# Tuning a minibinder against a Nocardia MerR family regulator

The surface this binder covers, on a MerR family transcriptional regulator from Nocardia, is mostly loop and short strand. It offers prolines to pack against, several basic side chains, exposed backbone for hydrogen bonding, and the nearby N-terminus. The binder is an 89-residue protein with three helices.

Target sequence: MEFETLEEWAQRHGRNLKAVRALAARPDFPAPKRPRPRSGSGTPWQEYDSAELDDWLDRWDAARRPEEVTVPDGTDLDEYRALGAIADLIGRARKTVSQYREHFDAHASYEDRGKRRFYRTGDIIDLLNARLGYGRALDPERDRRRHATSED

Starting binder: SKEEKEFEKEVEDMAQKALEQFKQAVKDAGIEMNIAKIKKTIEGMKEGKEDAEKKLKAGEDPDEQKKQIKALDLYIKFLKELLKEKEAQ

A model of the two together, with the target as the first chain:
């Protein structure tokens, strides 16, 4: 078990300490594990399990992420569709999908039928979910970087 | 040994001083303590004590672990007394 104060945890995540103290007031927030030895005057600091704090924050942030993009059962993901049709499939506004056109052009398979571009449906779904963090949640480099932001 | 007894006294004295600062912080409302928070803190500090005991058995910073265990015993005892007081109100 590795220990840190709320101030150290806030600094490590680049979060405002007052905001972190408000989170700490929540009934579901982790409990302190030990007192910190007396550095300076005033109120003794309390130390928390760093892993438990990070796990709580991941769940807190995940509960506030946009919903994962899904398609109806039986959808042919190899079918090429215009972005508007893909937006309709996933129940999103067309602008919500089309705003990423340049990214899709660079990373998804597509074919042009006249003046309209048709994208492989599965590629668009995967790219939308990757941007939201779902399809790559277990990427060690991204997960490590998220946990290693204390330098800020 | 004499050295071991002197260390144990030093650890006791340091833990008592830390506890008095904690008691004062609770009185001054610097640390807000309701019944649910007291219970949760007791359980958290029991986990902290178990961690220190594991590290002590493994020979990891043994003097530090002994200090932590003593402080945690005193903190847990105080919190249990505080819980009784709050539950009686």
């Amino acid at each position: 078990m590795e220990f840190e104060t709320l101030e150290e945890w806030a600094q490590r995540h680049g979060r405002n300490l007052k905001a972190v103290r408000a989170l700490a007031a929540r009934p579901d927030f982790p409990a302190p594990k030990r007192p910190r030895p007396r550095s300076g005057s005033g109120t003794p600091w309390q130390e928390y399990d760093s892993a438990e704090l990070d796990d709580w924050l991941d769940r807190w942030d995940a509960a506030r992420r946009p919903e994962e993009v899904t398609v109806p059962d039986g959808t042919d993901l190899d079918e090429y569709r215009a972005l508007g049709a893909i937006a309709d499939l996933i129940g999103r506004a067309r602008k919500t999908v089309s705003q990423y056109r340049e990214h899709f052009d660079a990373h998804a398979s597509y074919e042009d039928r006249g003046k309209r571009r048709f994208y492989r449906t599965g590629d668009i779904i995967d790219l939308l979910n990757a941007r939201l963090g779902y399809g790559r949640a277990l990427d060690p480099e991204r997960d490590r970087r998220r946990h290693a932001t204390s330098e800020d | 040994s004499k050295e071991e007894k002197e260390f144990e006294k030093e650890v006791e004295d340091m833990a008592q001083k830390a506890l008095e600062q904690f008691k004062q912080a609770v009185k001054d409302a610097g640390i807000e303590m309701n019944i649910a928070k007291i219970k949760k803190t007791i359980e958290g500090m029991k986990e902290g004590k178990e961690d220190a005991e594991k590290k002590l058995k493994a020979g990891e910073d043994p003097d530090e672990q002994k200090k932590q265990i003593k402080a945690l015993d005193l903190y847990i005892k105080f919190l249990k007394e505080l819980l009784k007081e709050k539950e009686a109100q």

All structures and effects here come from computation, with nothing measured at the bench. Each trial is compared with the parent, meaning the best design so far. Substitutions are always in the binder, and target residues are labelled as such.

## Trial 1: Phe22Leu, Met45Phe, Tyr75Thr

Predicted affinity is higher with these substitutions, and the variant becomes the parent. On helix 2, Met45 only grazes the target, whereas Phe45 lies along target Pro32, Lys33, Arg34 and Pro35. Aromatic rings suit proline surfaces, so this plausibly helps, though its share is not isolated. Leu22 meets target Trp45. Thr75 largely withdraws from target Pro35, which binder Ala18 now reaches.

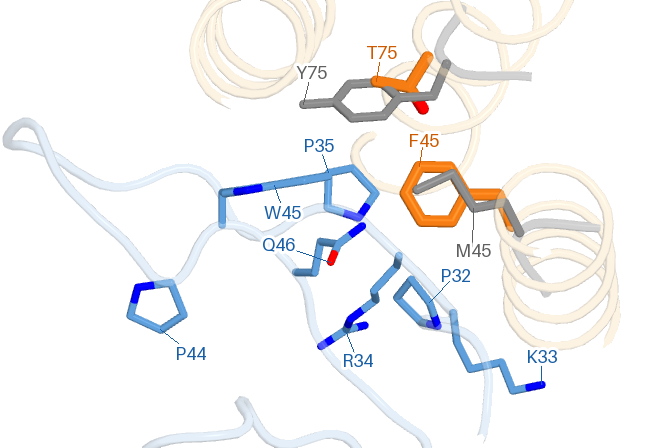
Met45Phe and Tyr75Thr near target Pro32 to Pro35, with old side chains gray, new ones orange and target residues blue. These views use one predicted model apiece and draw its polar contacts as dashes; the text follows the consensus of the predictions, so the two can differ.

## Trial 2: Gln68Thr, Leu72Ile

This pair on helix 3 is predicted to destabilize the complex, so the parent stays. Position 68 still touches target Arg34, and position 72 still touches target Arg34 and Pro35, leaving the loss unexplained by contacts. Both new residues are beta-branched, which may suit a helix less well.

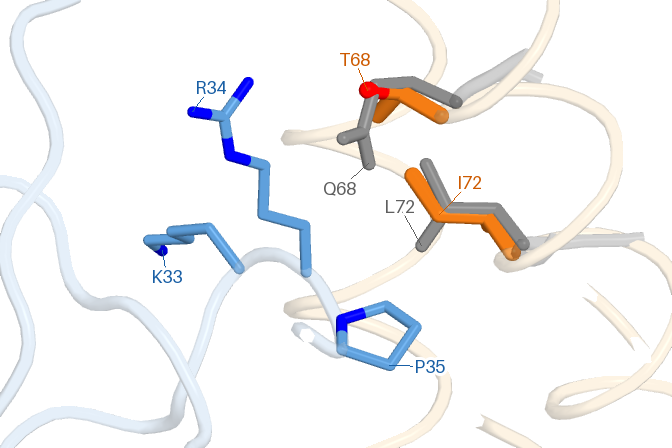
Leu72Ile and Gln68Thr beside target Lys33, Arg34 and Pro35.

## Trial 3: Lys40Tyr, Asp51Ser

Here predicted affinity is much lower. Binder Lys40 donates hydrogen bonds to the backbone of target Pro27 and Phe29; tyrosine loses them and keeps only the packing against target Ala31. Ser51 touches target Met1 as aspartate does, so the missing bonds are the likelier cause.

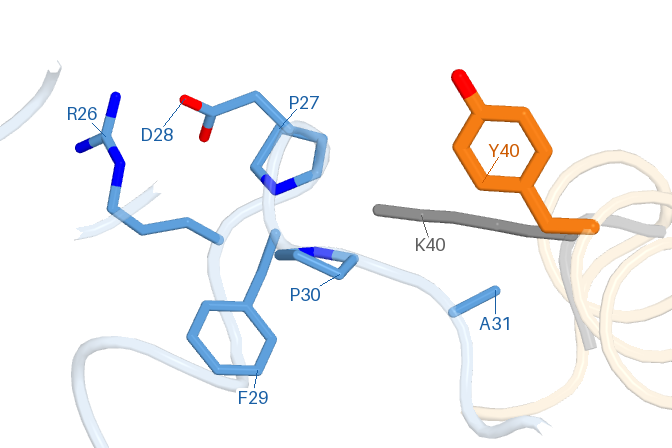
Lys40Tyr beside target Pro27, Phe29 and Ala31.

## Trial 4: Phe45Asn, Glu47Tyr, Ala71Val

The combination is predicted to destabilize the complex strongly. Asn45 trades the ring's broad packing for a hydrogen bond to target Gln46, and Tyr47 replaces a salt bridge to target Lys33 with simple contact. Binder Met14 and Ala18 also lose their proline partners. Val71 gains packing against target Pro35, apparently too little to compensate.

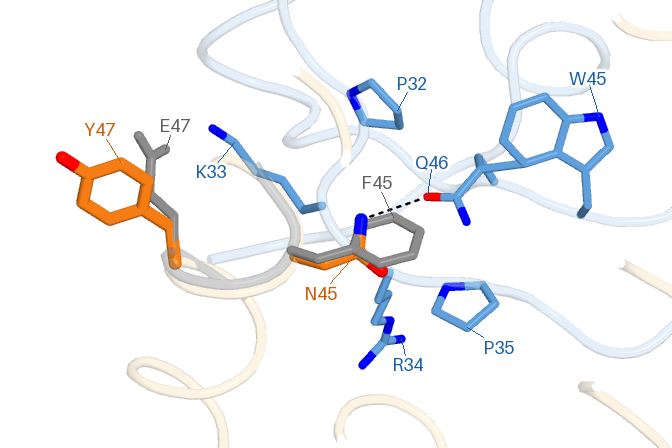
Phe45Asn and Glu47Tyr with target Pro32 to Pro35 and Gln46.

## Trial 5: Phe45Leu, Leu72Thr

Predicted affinity drops below the parent's. Leu45 reaches target Lys33 and Arg34 but misses the flanking prolines, while the shorter Thr72 only brushes target Arg34 and Pro35. Binder Asp51 regains a contact with target Phe3, but thinner coverage of the strand probably matters more.

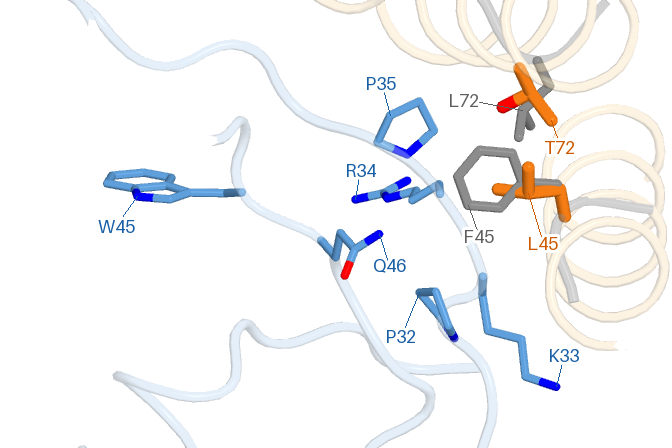
Phe45Leu and Leu72Thr near target Pro32 to Pro35.

## Trial 6: Met14Tyr, Leu79Tyr

These substitutions are predicted to stabilize the complex and are carried forward. Tyr14 on helix 1 rests against target Pro37, as methionine does, and position 79 has no consistent contact either way. The gains appear nearby: binder Lys17 and Gln21 bond to the backbone of target Ser39 and Gly40, respectively, and Leu22 meets target Pro44. Tyr14 may help seat the helix against this loop, although Ala18 and Leu72 lose target Pro35.

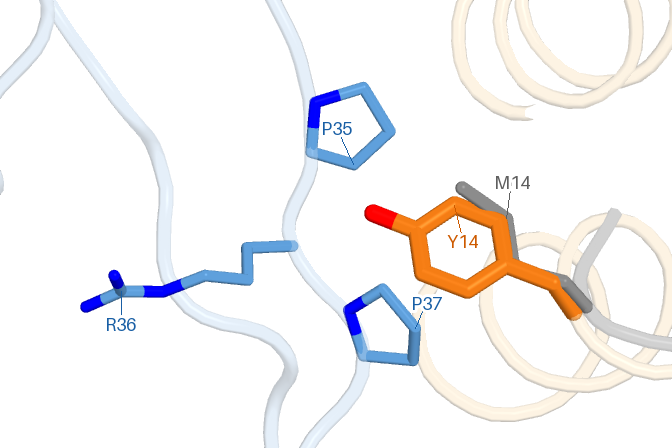
Met14Tyr beside target Pro35, Arg36 and Pro37.

## Trial 7: Gly44Asn, Leu72Arg

Predicted affinity is far lower, and no reliable binding arrangement emerges. In the parent, Gly44 on helix 2 skims target Ala31, Pro32 and Lys33, perhaps leaving no room for a side chain. Arg72 would also put positive charge beside target Arg34. Either could be responsible.

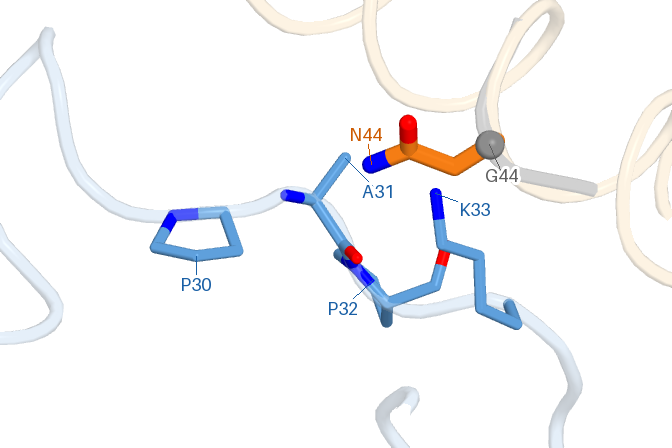
Gly44Asn overlaid on the parent's pose, near target Ala31, Pro32 and Lys33.

## Trial 8: Gln21Ser, Leu72Glu

The pair lowers predicted affinity. Ser21 keeps the bond to target Arg38's backbone but lacks glutamine's reach to target Gly40 and Pro44, and binder Lys17 loses its backbone bonds too. Glu72 shifts to target Pro35 without forming a salt bridge to target Arg34. New contacts from Tyr14 and Ala18 to target Arg36 apparently cannot offset the looser hold on the loop.

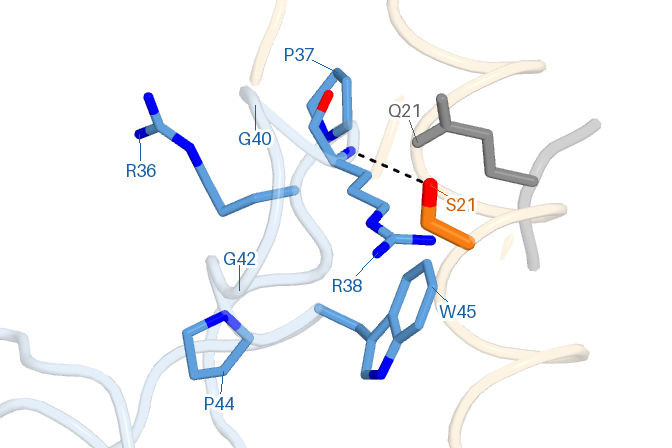
Gln21Ser with target Pro37, Arg38, Gly40 and Pro44.

## Trial 9: Ala18Arg, Gly48Asp, Glu64Lys

A large destabilization is predicted, and the binder cannot be placed with confidence. Ala18 sits against target Pro37 and Gly48 lies near target Lys33, so larger residues may crowd the interface. Lys64 also reverses a charge near target Arg34, possibly adding repulsion.

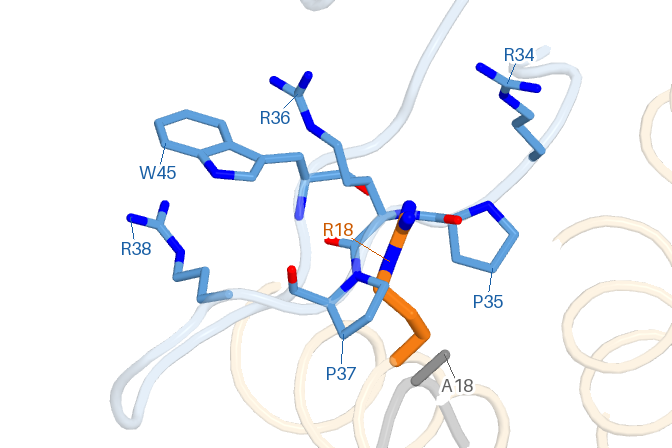
Ala18Arg overlaid on the parent's pose, near target Pro35, Arg36 and Pro37.

## Trial 10: Lys40Arg, Phe45Leu, Lys55Glu

With these helix 2 substitutions, predicted affinity is much lower. Arg40 preserves the backbone bonds but loses target Ala31, and Leu45 again misses the prolines. Glu55 cannot donate lysine's hydrogen bond to the backbone of target Met1. The losses probably add up.

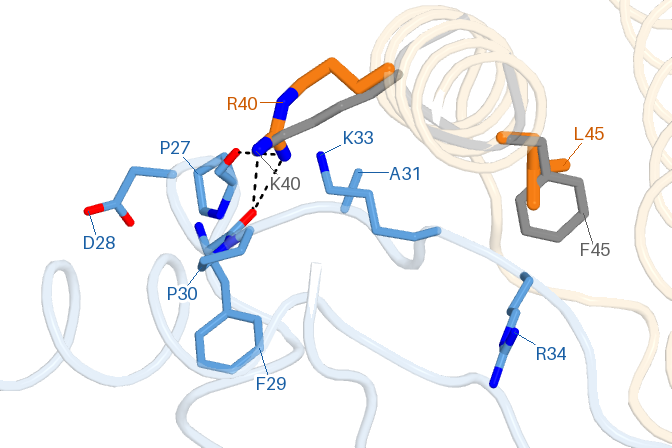
Lys40Arg and Phe45Leu with target Pro27, Phe29, Ala31, Lys33 and Arg34.

## Trial 11: Leu22Tyr, Glu32Lys, Phe45Met

This set is predicted to destabilize the complex severely. Back at position 45, methionine makes only glancing contact, consistent with the ring being important. Bulkier Tyr22 moves from target Pro44 to target Pro35 and Gln46, while binder Ala25 loses target Thr43. Position 32, in a binder loop, has no lasting contact before or after.

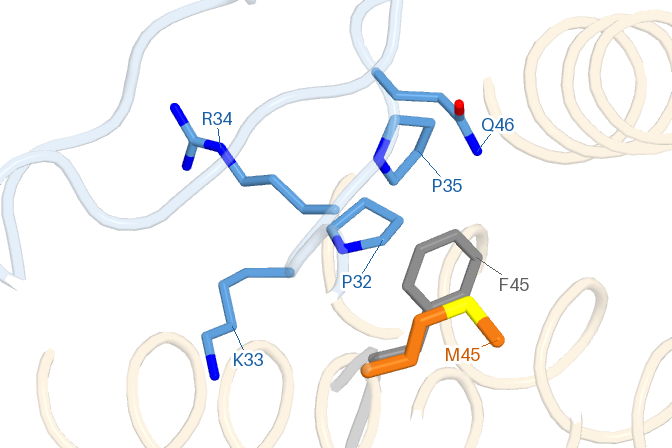
Phe45Met beside target Pro32 to Pro35 and Gln46.

## Trial 12: Thr41His, Ala71Ser

Predicted affinity is higher, making this the new parent. Thr41 on helix 2 hardly reaches target Pro32, but histidine packs against it, adding another ring-on-proline contact. Ser71 comes just within reach of target Pro35. His41 looks like the larger contributor, though neither is tested alone.

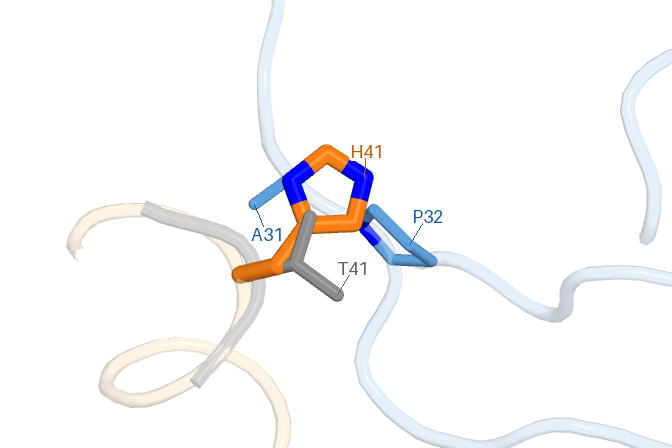
Thr41His beside target Ala31 and Pro32.

## Trial 13: Tyr14Trp, Ala18Asn

The complex is predicted to be less stable than the parent's. Trp14 retains target Pro37, but the larger, polar Asn18 loses the contact that alanine makes with target Pro35 in this parent. Neighboring Lys17 gives up packing and its bond to target Arg38's backbone, suggesting that added bulk disturbs the fit of helix 1.

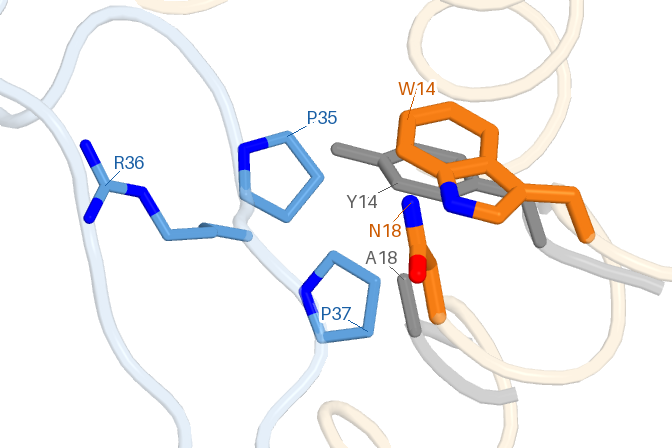
Ala18Asn and Tyr14Trp near target Pro35, Arg36 and Pro37.

## Trial 14: Phe45Gln, Glu47Tyr

Together these give lower predicted affinity. Gln45 only skims the surface that phenylalanine covers, and Tyr47 forfeits the salt bridge to target Lys33. Removing Glu47's like-charge approach to target Glu52 does not appear to repay those losses.

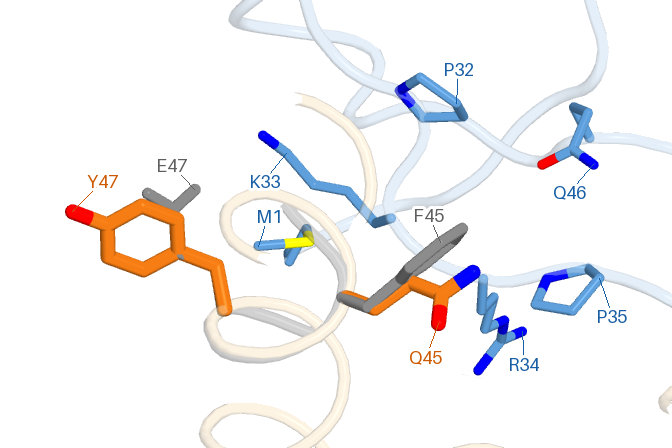
Phe45Gln and Glu47Tyr with target Met1 and Pro32 to Pro35.

## Trial 15: Lys17Tyr, Gln21Lys

Predicted affinity falls sharply. Tyr17 still bonds to target Arg38's backbone but loses target Ser39. Lys21 surrenders glutamine's packing and backbone bonds, and binder Leu22 and Thr75 lose their proline contacts. An amide can both donate and accept hydrogen bonds, which may be why glutamine suits this loop better than lysine.

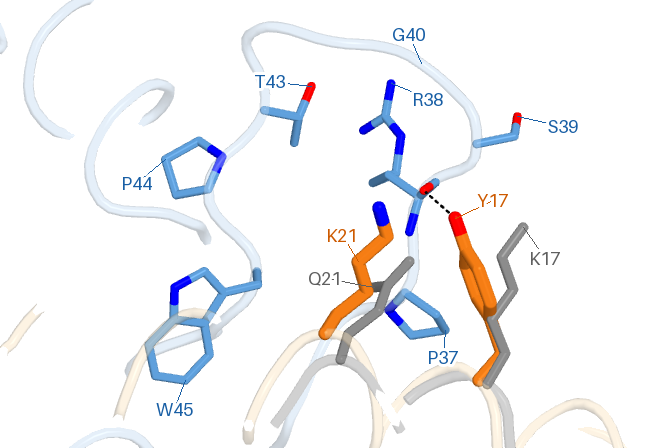
Gln21Lys and Lys17Tyr near target Pro37 to Gly40 and Pro44.

## Trial 16: Tyr14Trp, Lys17Gln

These substitutions are predicted to destabilize the complex greatly. Both new residues touch target Pro37, but the shorter Gln17 lacks lysine's bonds to the backbone of target Arg38 and Ser39. That is the visible loss, although Trp14, also present in trial 13, may contribute.

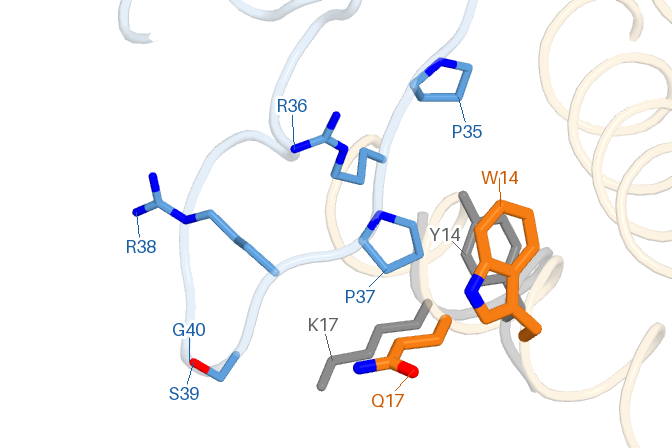
Lys17Gln and Tyr14Trp beside target Pro37, Arg38 and Ser39.

## Trial 17: Gly44Trp, Phe45Glu, Asp51Val

Predicted affinity is far lower, with no dependable model of the complex. Judging from the parent, Trp44 would crowd a close approach and Glu45 would replace the packed ring with a charge. Val51's side chain could not bond to target Met1's backbone as aspartate does.

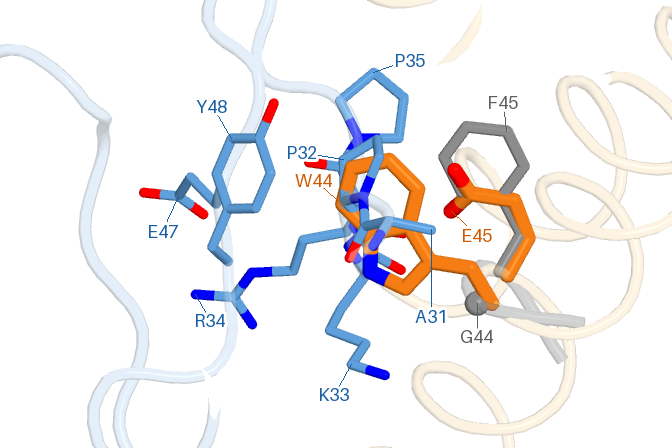
Gly44Trp and Phe45Glu overlaid on the parent's pose, near target Ala31 to Pro35.

## What this target wants from a binder

The best design comes from trial 12, with predicted affinity much higher than the starting binder's and a confidently modelled interface. It carries Met14Tyr, Phe22Leu, Thr41His, Met45Phe, Ala71Ser, Tyr75Thr and Leu79Tyr.

Final binder: SKEEKEFEKEVEDYAQKALEQLKQAVKDAGIEMNIAKIKKHIEGFKEGKEDAEKKLKAGEDPDEQKKQIKSLDLTIKFYKELLKEKEAQ

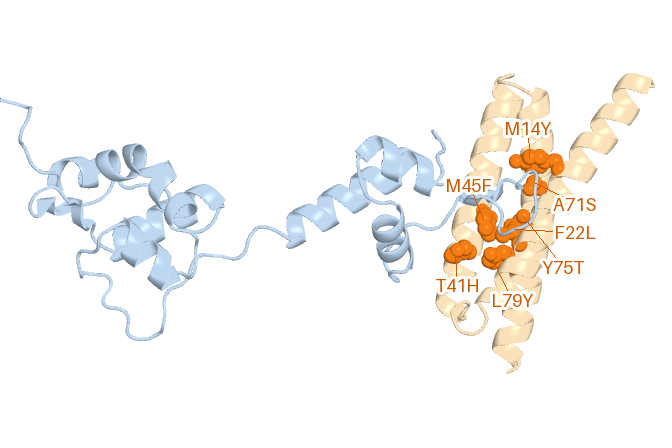
The final complex, with the target pale blue, the binder pale orange and side chains that differ from the start as orange spheres.

The predictions favor rings against the target's prolines: Phe45 across target Pro32 to Pro35, His41 on target Pro32 and Tyr14 on target Pro37. Phe45 has the most support, since every variant replacing it fares worse, though always alongside other substitutions. Leucines at binder positions 22 and 72 add packing against target Pro44 and Arg34.

They also favor long polar side chains that reach exposed backbone: Lys17 and Gln21 at target Arg38 to Gly40, Lys40 at target Pro27 and Phe29, and Lys55, joined by Asp51, at target Met1. Glu47 supplies an acidic partner for target Lys33.

Finally, the predictions argue for keeping binder positions 18, 44 and 48 small, and against adding positive charge near target Arg34, enlarging Tyr14 to tryptophan, or trading backbone hydrogen bonds for bulk.